Mutational analysis of a nanobody designed against a TonB C-terminal domain-containing protein

The target was a TonB C-terminal domain-containing protein from Myxococcota.

Target sequence: MPSPKIALALGVLLSALASADASRAAAQEDGGFDRSAASSALSSVDLAKCKNPKAARGEGHVLVRFAPSGSASEAVVDKGPMVGTPVAKCIAGQYKKAKVPAFKGQPVQVGKTFHFD

Starting nanobody, numbered sequentially along the chain: EVQLVESGGGLVQPGGSLRLSCAASDYTSSYYLMGWYRQAPGKGREFVAAIFPGGFILYADSVKGRFTISRDNSKNTVYLQMNSLRAEDTAVYYCAAQGVKKPGTDYWGQGTQVTVSS

The two are predicted to dock like this:
């Protein structure tokens, strides 16, 4: 039978769980920008309308800037075989359709790796 | 038609600085994204930095905090201030004017060489 003093050690474990909650709350105070919503929005972007038999294909990367309103104000394909081509402008245009909840502070830049067939 | 002329490239030691200029002719800044791209030997073209018509600025992650892009509309000139240069910044740097309202109307300079070497 464990002693009552061993039961007091469970109180210490509950304090550790409170610390984890504080860490999560601190991350949510980062200007209100929702990084999870941004990841979901960028993953949902459909590039099908940019398909062109003559366009470069493969893995690329896009930089997206979210304005405090939550709109993707600017985007550019910064790496991959599409860089500086007309199809890169089409791809960036699709990423500019992404939206996140409005936040406070300065615009936030996010990157996303994509595959373009 | 827009003509772009880059200048300010050269040889510099690691940790040094260079300022690139891109003089543009016959251009209205409200129609174009003005940007810098670079290409090292044997590598693909890479985006560096851009100013959009509304004044928004994007940097590639590899140059953020070290490079600053700016614009002087009275001179139709875009600048790239490059600080804390590293060997991996060695490339030909190209200025581009990319139409945001007129698809297919992109203009490119001839490039200026930047070499970072001990």
């Amino acid at each position: 039978m464990p002693s009552p003093k061993i039961a007091l050690a469970l109180g210490v474990l509950l304090s550790a769980l409170a610390s984890a909650d504080a860490s999560r709350a601190a991350a949510q105070e980062d200007g209100g920008f929702d990084r999870s919503a941004a990841s979901s929005a960028l993953s949902s972007v459909d590039l099908a309308k940019c398909k062109n038999p003559k366009a470069a294909r493969g893995e690329g990367h896009v930089l997206v800037r979210f304005a405090p309103s939550g709109s993707a104000s600017e985007a550019v394909v910064d790496k991959g075989p599409m860089v500086g081509t007309p199809v890169a402008k089409c791809i960036a245009g699709q990423y500019k359709k992404a939206k996140v909840p409005a936040f406070k502070g300065q615009p936030v830049q996010v990157g996303k790796t994509f595959h373009f067939d | 038609e827009v003509q772009l002329v880059e200048s300010g490239g050269g040889l510099v030691q690691p940790g040094g600085s260079l300022r690139l200029s891109c003089a543009a002719s016959d251009y209205t800044s409200s129609y174009y994204l003005m940007g810098w791209y670079r290409q090292a030997p044997g590598k693909g073209r890479e985006f560096v930095a851009a100013i959009f018509p509304g004044g928004f600025i994007l940097y590639a992650d590899s140059v953020k905090g070290r490079f600053t892009i700016s614009r002087d509309n009275s001179k139709n000139t875009v600048y790239l201030q490059m600080n804390s240069l590293r060997a991996e910044d060695t490339a030909v740097y190209y200025c581009a004017a990319q139409g945001v309202k007129k698809p297919g109307t992109d203009y490119w300079g001839q490039g200026t060489q930047v070499t970072v070497s001990s």

All structures were computed, and every effect on binding is a prediction drawn from them rather than a measurement.

The first design carried Leu58Asn in CDR2 of the nanobody. Leu58 had packed against target residues Arg65, Glu74, Ala75, Val76 and Gln109. The predicted effect on binding was strongly negative, and the starting design remained the incumbent. The variant could not be placed reliably on the target. A short, polar amide was probably a poor substitute for a hydrocarbon side chain covering these strand residues.

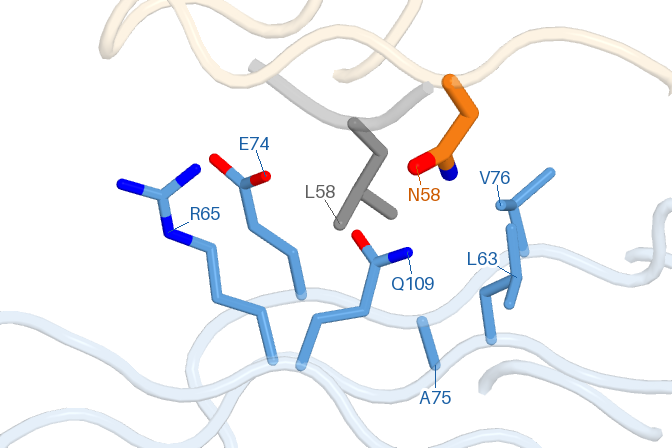
Leu58Asn beside target Leu63, Arg65, Glu74, Ala75, Val76 and Gln109, with the old side chain in gray, the new one in orange and target residues in blue. Throughout, dashed lines are the polar contacts of just the one model drawn; a bond that most other predictions lack is treated as absent in the text.

Ile57Pro altered the neighboring CDR2 residue, which only grazed target Arg65. The variant's computed affinity was far lower than the incumbent's. Pro57 made no consistent contact, and the binder also lost the packing of Phe56 on target Glu74 and the salt bridge from Asp106 to target Lys89. Proline restricts the backbone and lacks an amide hydrogen, so it may have distorted this stretch of CDR2.

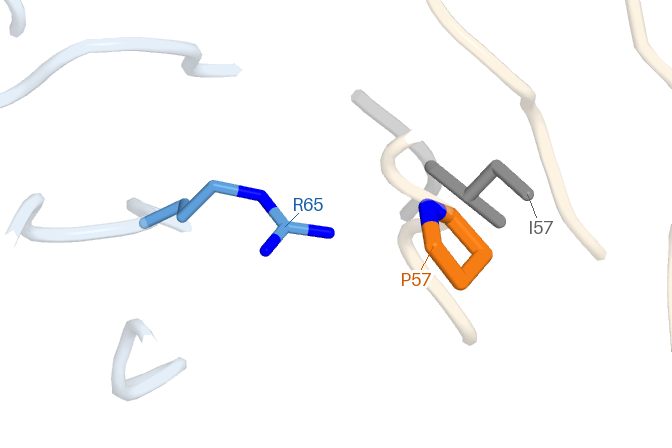
Ile57Pro with target Arg65.

In CDR3, Asp106Phe replaced the binder's salt-bridge partner for target Lys89. With this mutation, predicted binding was enhanced, and the design became the incumbent. Phe106 lightly touched target Gly84 and Thr85. The salt bridge was evidently dispensable, perhaps because an exposed ion pair gains little over hydration, whereas an uncharged side chain can rest cheaply against a loop.

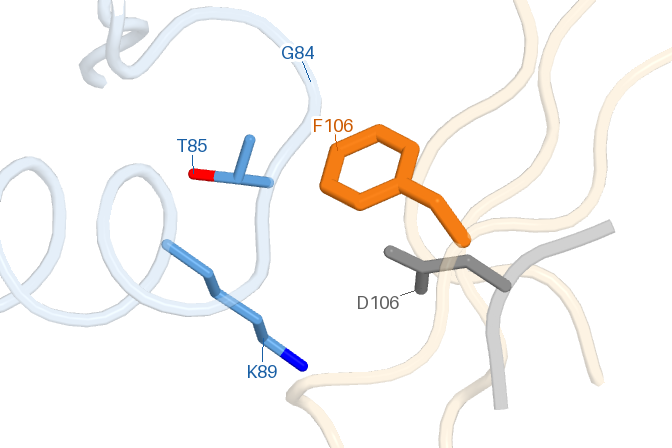
Asp106Phe with target Gly84, Thr85 and Lys89.

Gly99Arg, also in CDR3, changed a residue in marginal contact with target Lys89. The modeled outcome was a large loss of binding. The backbones of binder Arg99 and Lys102 formed hydrogen bonds to Lys89, but Leu58 lost its packing on target Arg65, Glu74 and Ala75. The bulky replacement may have reshaped CDR3 and shifted the nanobody at the expense of CDR2.

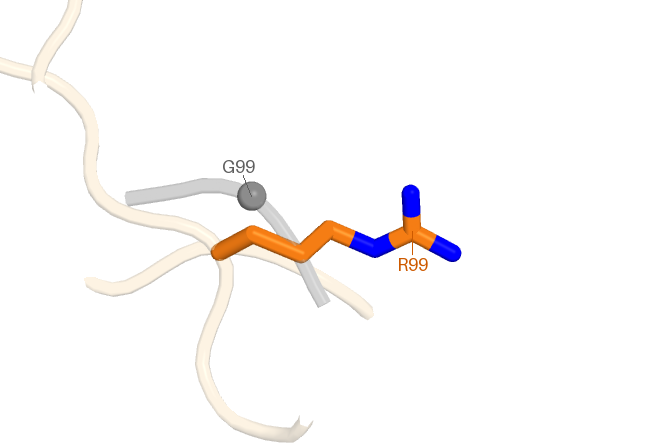
Gly99Arg, with no target residue near enough to be drawn.

Phe52Arg exchanged a CDR2 ring that packed on target Glu74. Its predicted effect on binding was sharply negative. No credible binding mode emerged, although arginine might in principle have paired with the glutamate. This suggested that the ring's packing mattered more than complementary charge.

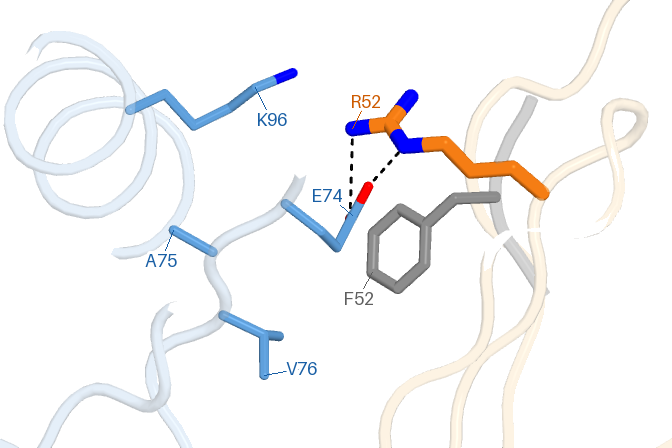
Phe52Arg with target Glu74, Ala75, Val76 and Lys96.

Leu58Met returned to the leucine lying on target Arg65, Glu74, Ala75, Val76 and Gln109. The variant's affinity was predicted to be far higher, and it replaced the incumbent. Met58 packed on target Leu63, Arg65, Glu74, Val76 and Gln109, while binder Phe47 gave up its contact with Leu63. Longer and unbranched, yet still hydrophobic, methionine presumably fitted across the strands better than leucine.

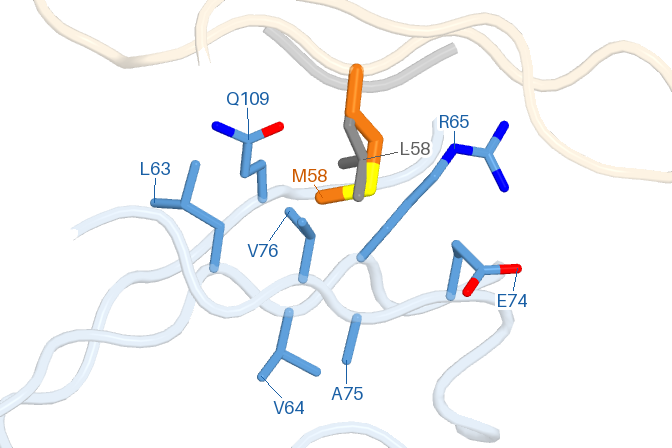
Leu58Met with target Leu63, Val64, Arg65, Glu74, Ala75, Val76 and Gln109.

Phe106Leu replaced the binder ring that now rested on target Gly84. With it applied, binding was expected to be maintained, and the incumbent was kept. Leu106 packed on the same glycine, implying that this contact did not require an aromatic side chain.

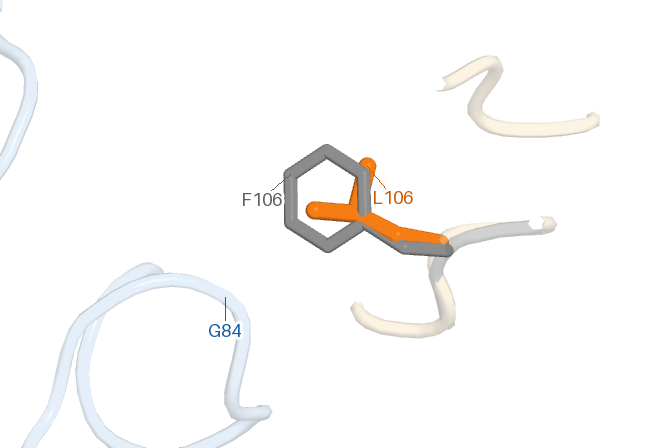
Phe106Leu with target Gly84.

Phe56Tyr added a hydroxyl to a CDR2 residue packed against target Arg65 and Ser73. The computed outcome was no real change in binding, so the mutation was not retained. Tyr56 preserved both contacts, and binder Phe47 regained target Leu63. The hydroxyl found no hydrogen-bond partner on the target, which may explain why it added nothing.

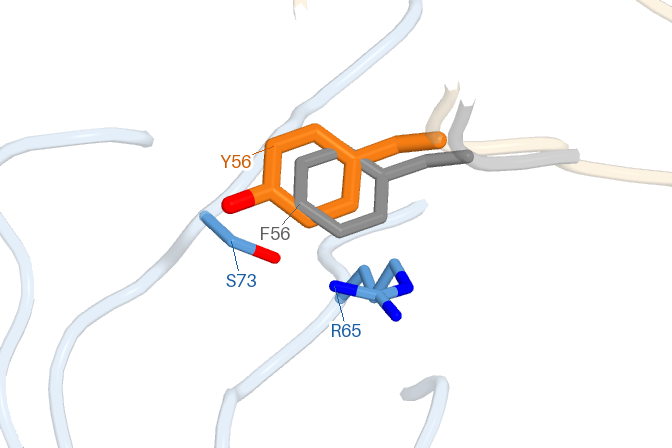
Phe56Tyr with target Arg65 and Ser73.

Phe52Ile altered the binder ring that by then packed on both target Glu74 and Val76. The modeled effect on binding was strongly negative. Ile52 reached only Glu74, and binder Met58 lost its contact with target Arg65. Hydrophobicity alone thus seemed insufficient, and the breadth of the flat ring was probably needed to cover the strand and support the nearby methionine.

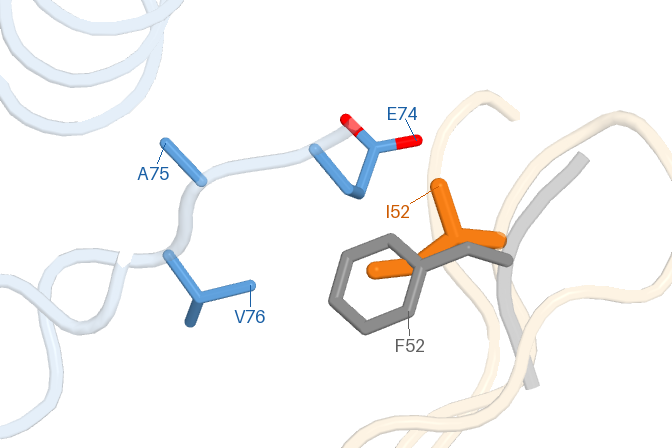
Phe52Ile with target Glu74, Ala75 and Val76.

Phe106His placed a more polar ring at the binder position touching target Gly84. The variant's predicted affinity was about the same as that of the incumbent, which stayed in place. His106 also packed on Gly84. Since phenylalanine, leucine and histidine performed alike, the earlier gain may have come from removing aspartate or from supplying any moderately large, uncharged side chain.

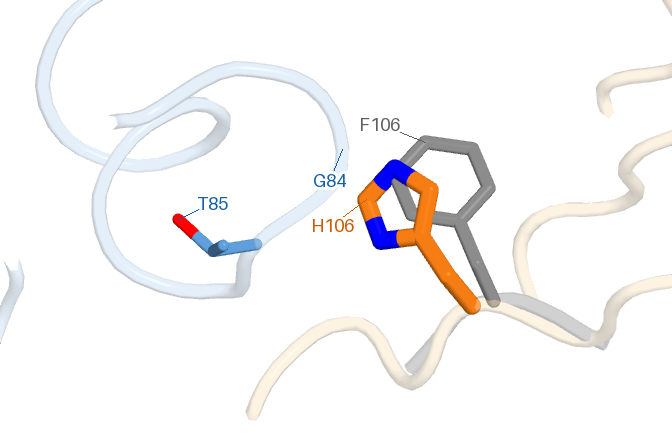
Phe106His with target Gly84 and Thr85.

The next design combined Phe56Ser with Gly104Asp. Phe56 had packed on target Arg65 and Ser73, while Gly104, in CDR3, had only brushed target Pro86 and Lys89. With both applied, modeled binding was essentially maintained, and neither was carried forward. Ser56 hydrogen-bonded to target Glu74, and Asp104 lay at the fringe of Lys89 without forming a salt bridge. Elsewhere, binder Phe47 regained target Leu63 and binder Phe52 lost target Val76. Gains and losses may have canceled, but the two mutations could not be assessed separately.

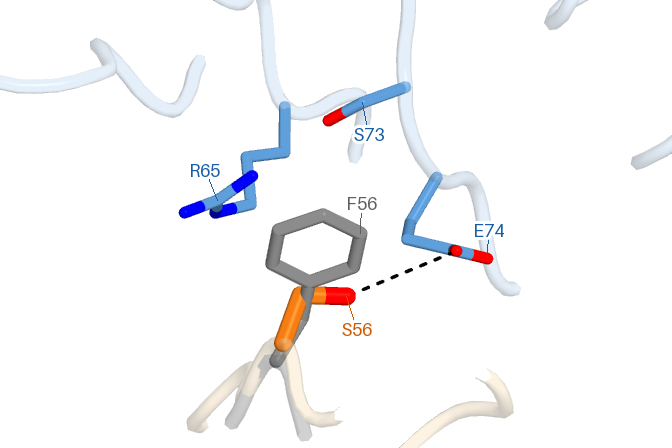
Phe56Ser with target Arg65, Ser73 and Glu74.

Met58His replaced the binder methionine spanning target Leu63, Arg65, Glu74, Val76 and Gln109. The predicted outcome was a large loss of binding. The variant had no dependable pose, plausibly because a rigid, polar ring could not follow the surface as a flexible, nonpolar chain did.

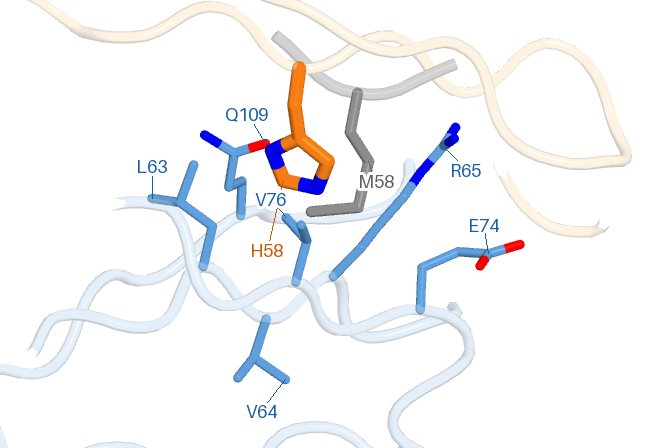
Met58His with target Leu63, Val64, Arg65, Glu74, Val76 and Gln109.

Met58Glu introduced a negative charge amid the same target residues. Its computed effect on binding was also strongly negative, and the arrangement of the complex was again uncertain. Glutamate resembles methionine in length, but burying a carboxylate against Leu63 and Val76, close to Glu74, would probably cost more than pairing with Arg65 could repay.

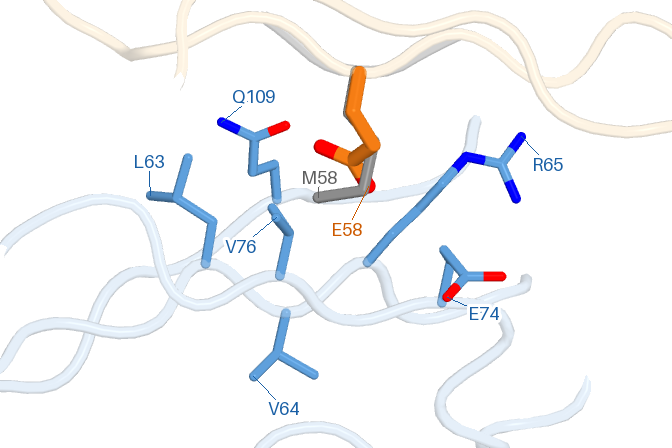
Met58Glu, laid onto the incumbent's pose, with target Leu63, Val64, Arg65, Glu74, Val76 and Gln109.

Phe56Gln and Gln98Tyr were then introduced together. Phe56 had contacted target Arg65 and Ser73, and Gln98, in CDR3, had packed on target Lys89. The variant's expected affinity was higher, and it became the incumbent with both mutations. Gln56 kept the packing and added hydrogen bonds to Arg65 and Ser73, including the serine's backbone. Tyr98 packed on Lys89, and binder Tyr32 gained a hydrogen bond to target Lys96. An amide suits polar neighbors and a ring can lie along a lysine, so either mutation, or both, could have been responsible.

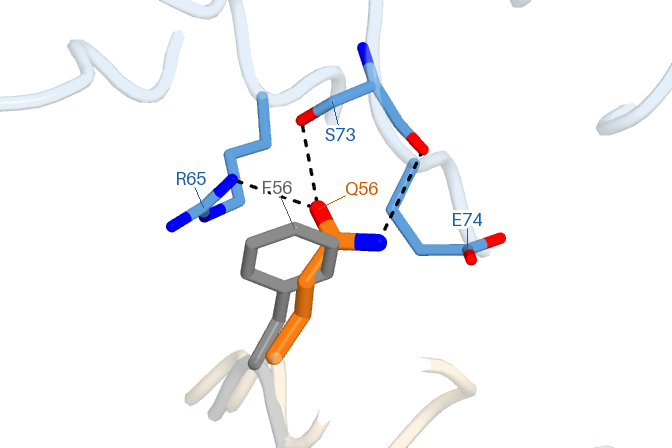
Phe56Gln with target Arg65, Ser73 and Glu74.

Another design paired Phe52Tyr with Met58Leu. Phe52 had packed on target Glu74 and Val76, and Met58 on target Leu63, Val64, Arg65, Glu74, Ala75, Val76 and Gln109. With both applied, predicted binding was greatly reduced, and no convincing pose was obtained. Leucine had already appeared inferior at position 58, although it had supported a defined complex. The added hydroxyl may therefore have contributed, but it was not tested alone.

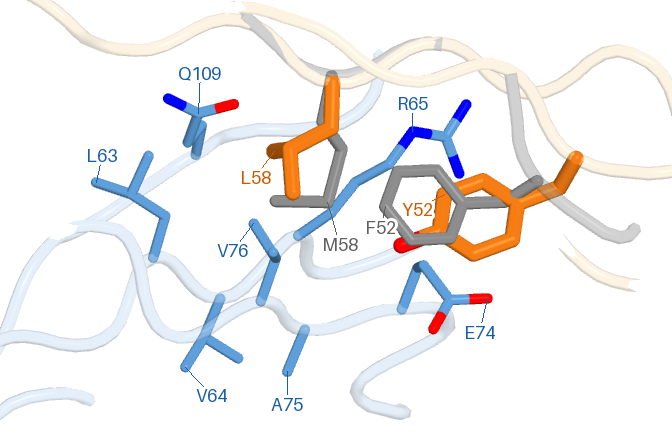
Met58Leu and Phe52Tyr, laid onto the incumbent's pose, with target Leu63, Val64, Arg65, Glu74, Ala75, Val76 and Gln109.

Tyr98Lys replaced the binder ring lying against target Lys89. The modeled outcome was a loss of binding. Lys98 brought a positive charge close to Lys89, and binder Tyr32 lost its packing on that residue along with its hydrogen bonds to target Glu74 and Lys96. Repulsion between the lysines probably loosened this side of the interface.

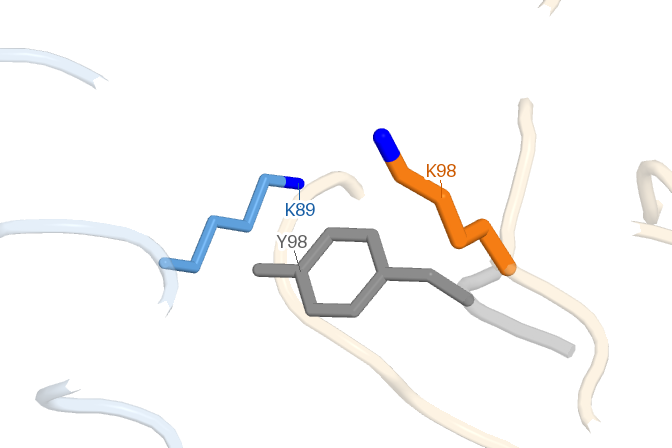
Tyr98Lys with target Lys89.

The best design overall carried Phe56Gln, Leu58Met, Gln98Tyr and Asp106Phe. It was predicted to bind far better than the starting nanobody, with a confidently modeled interface.

Final sequence: EVQLVESGGGLVQPGGSLRLSCAASDYTSSYYLMGWYRQAPGKGREFVAAIFPGGQIMYADSVKGRFTISRDNSKNTVYLQMNSLRAEDTAVYYCAAYGVKKPGTFYWGQGTQVTVSS

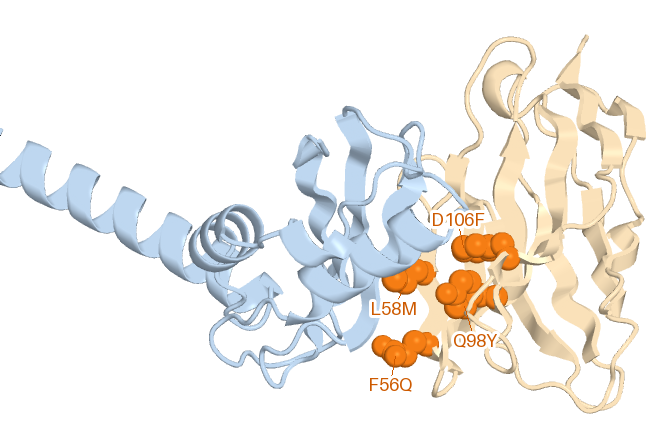
The final complex, with the target in pale blue, the binder in pale orange and side chains that differ from the start as orange spheres.

Taken together, the predictions favored a binder that covered the target's strands with well-fitted nonpolar side chains: methionine at position 58, reaching across Leu63, Arg65 and Val76, and phenylalanine at 52, over Glu74 and Val76. Around this core, they favored the combination of Gln56, hydrogen-bonded to target Arg65 and Ser73, and Tyr98, packed on target Lys89. Position 106 accepted phenylalanine, leucine or histidine against target Gly84. Unmutated binder residues completed the modeled interface, with Phe47 on target Val76 and Asp78, Tyr37 and Arg45 on Val83, Trp108 on Gly84, Tyr59 and Asp61 on Gln109, and Tyr32 on Glu74, Lys89 and Lys96. The predictions disfavored polar or charged residues at 58, arginine or isoleucine at 52, proline at 57, arginine at 99, aspartate at 106, and a positive charge at 98 facing the target's Lys89.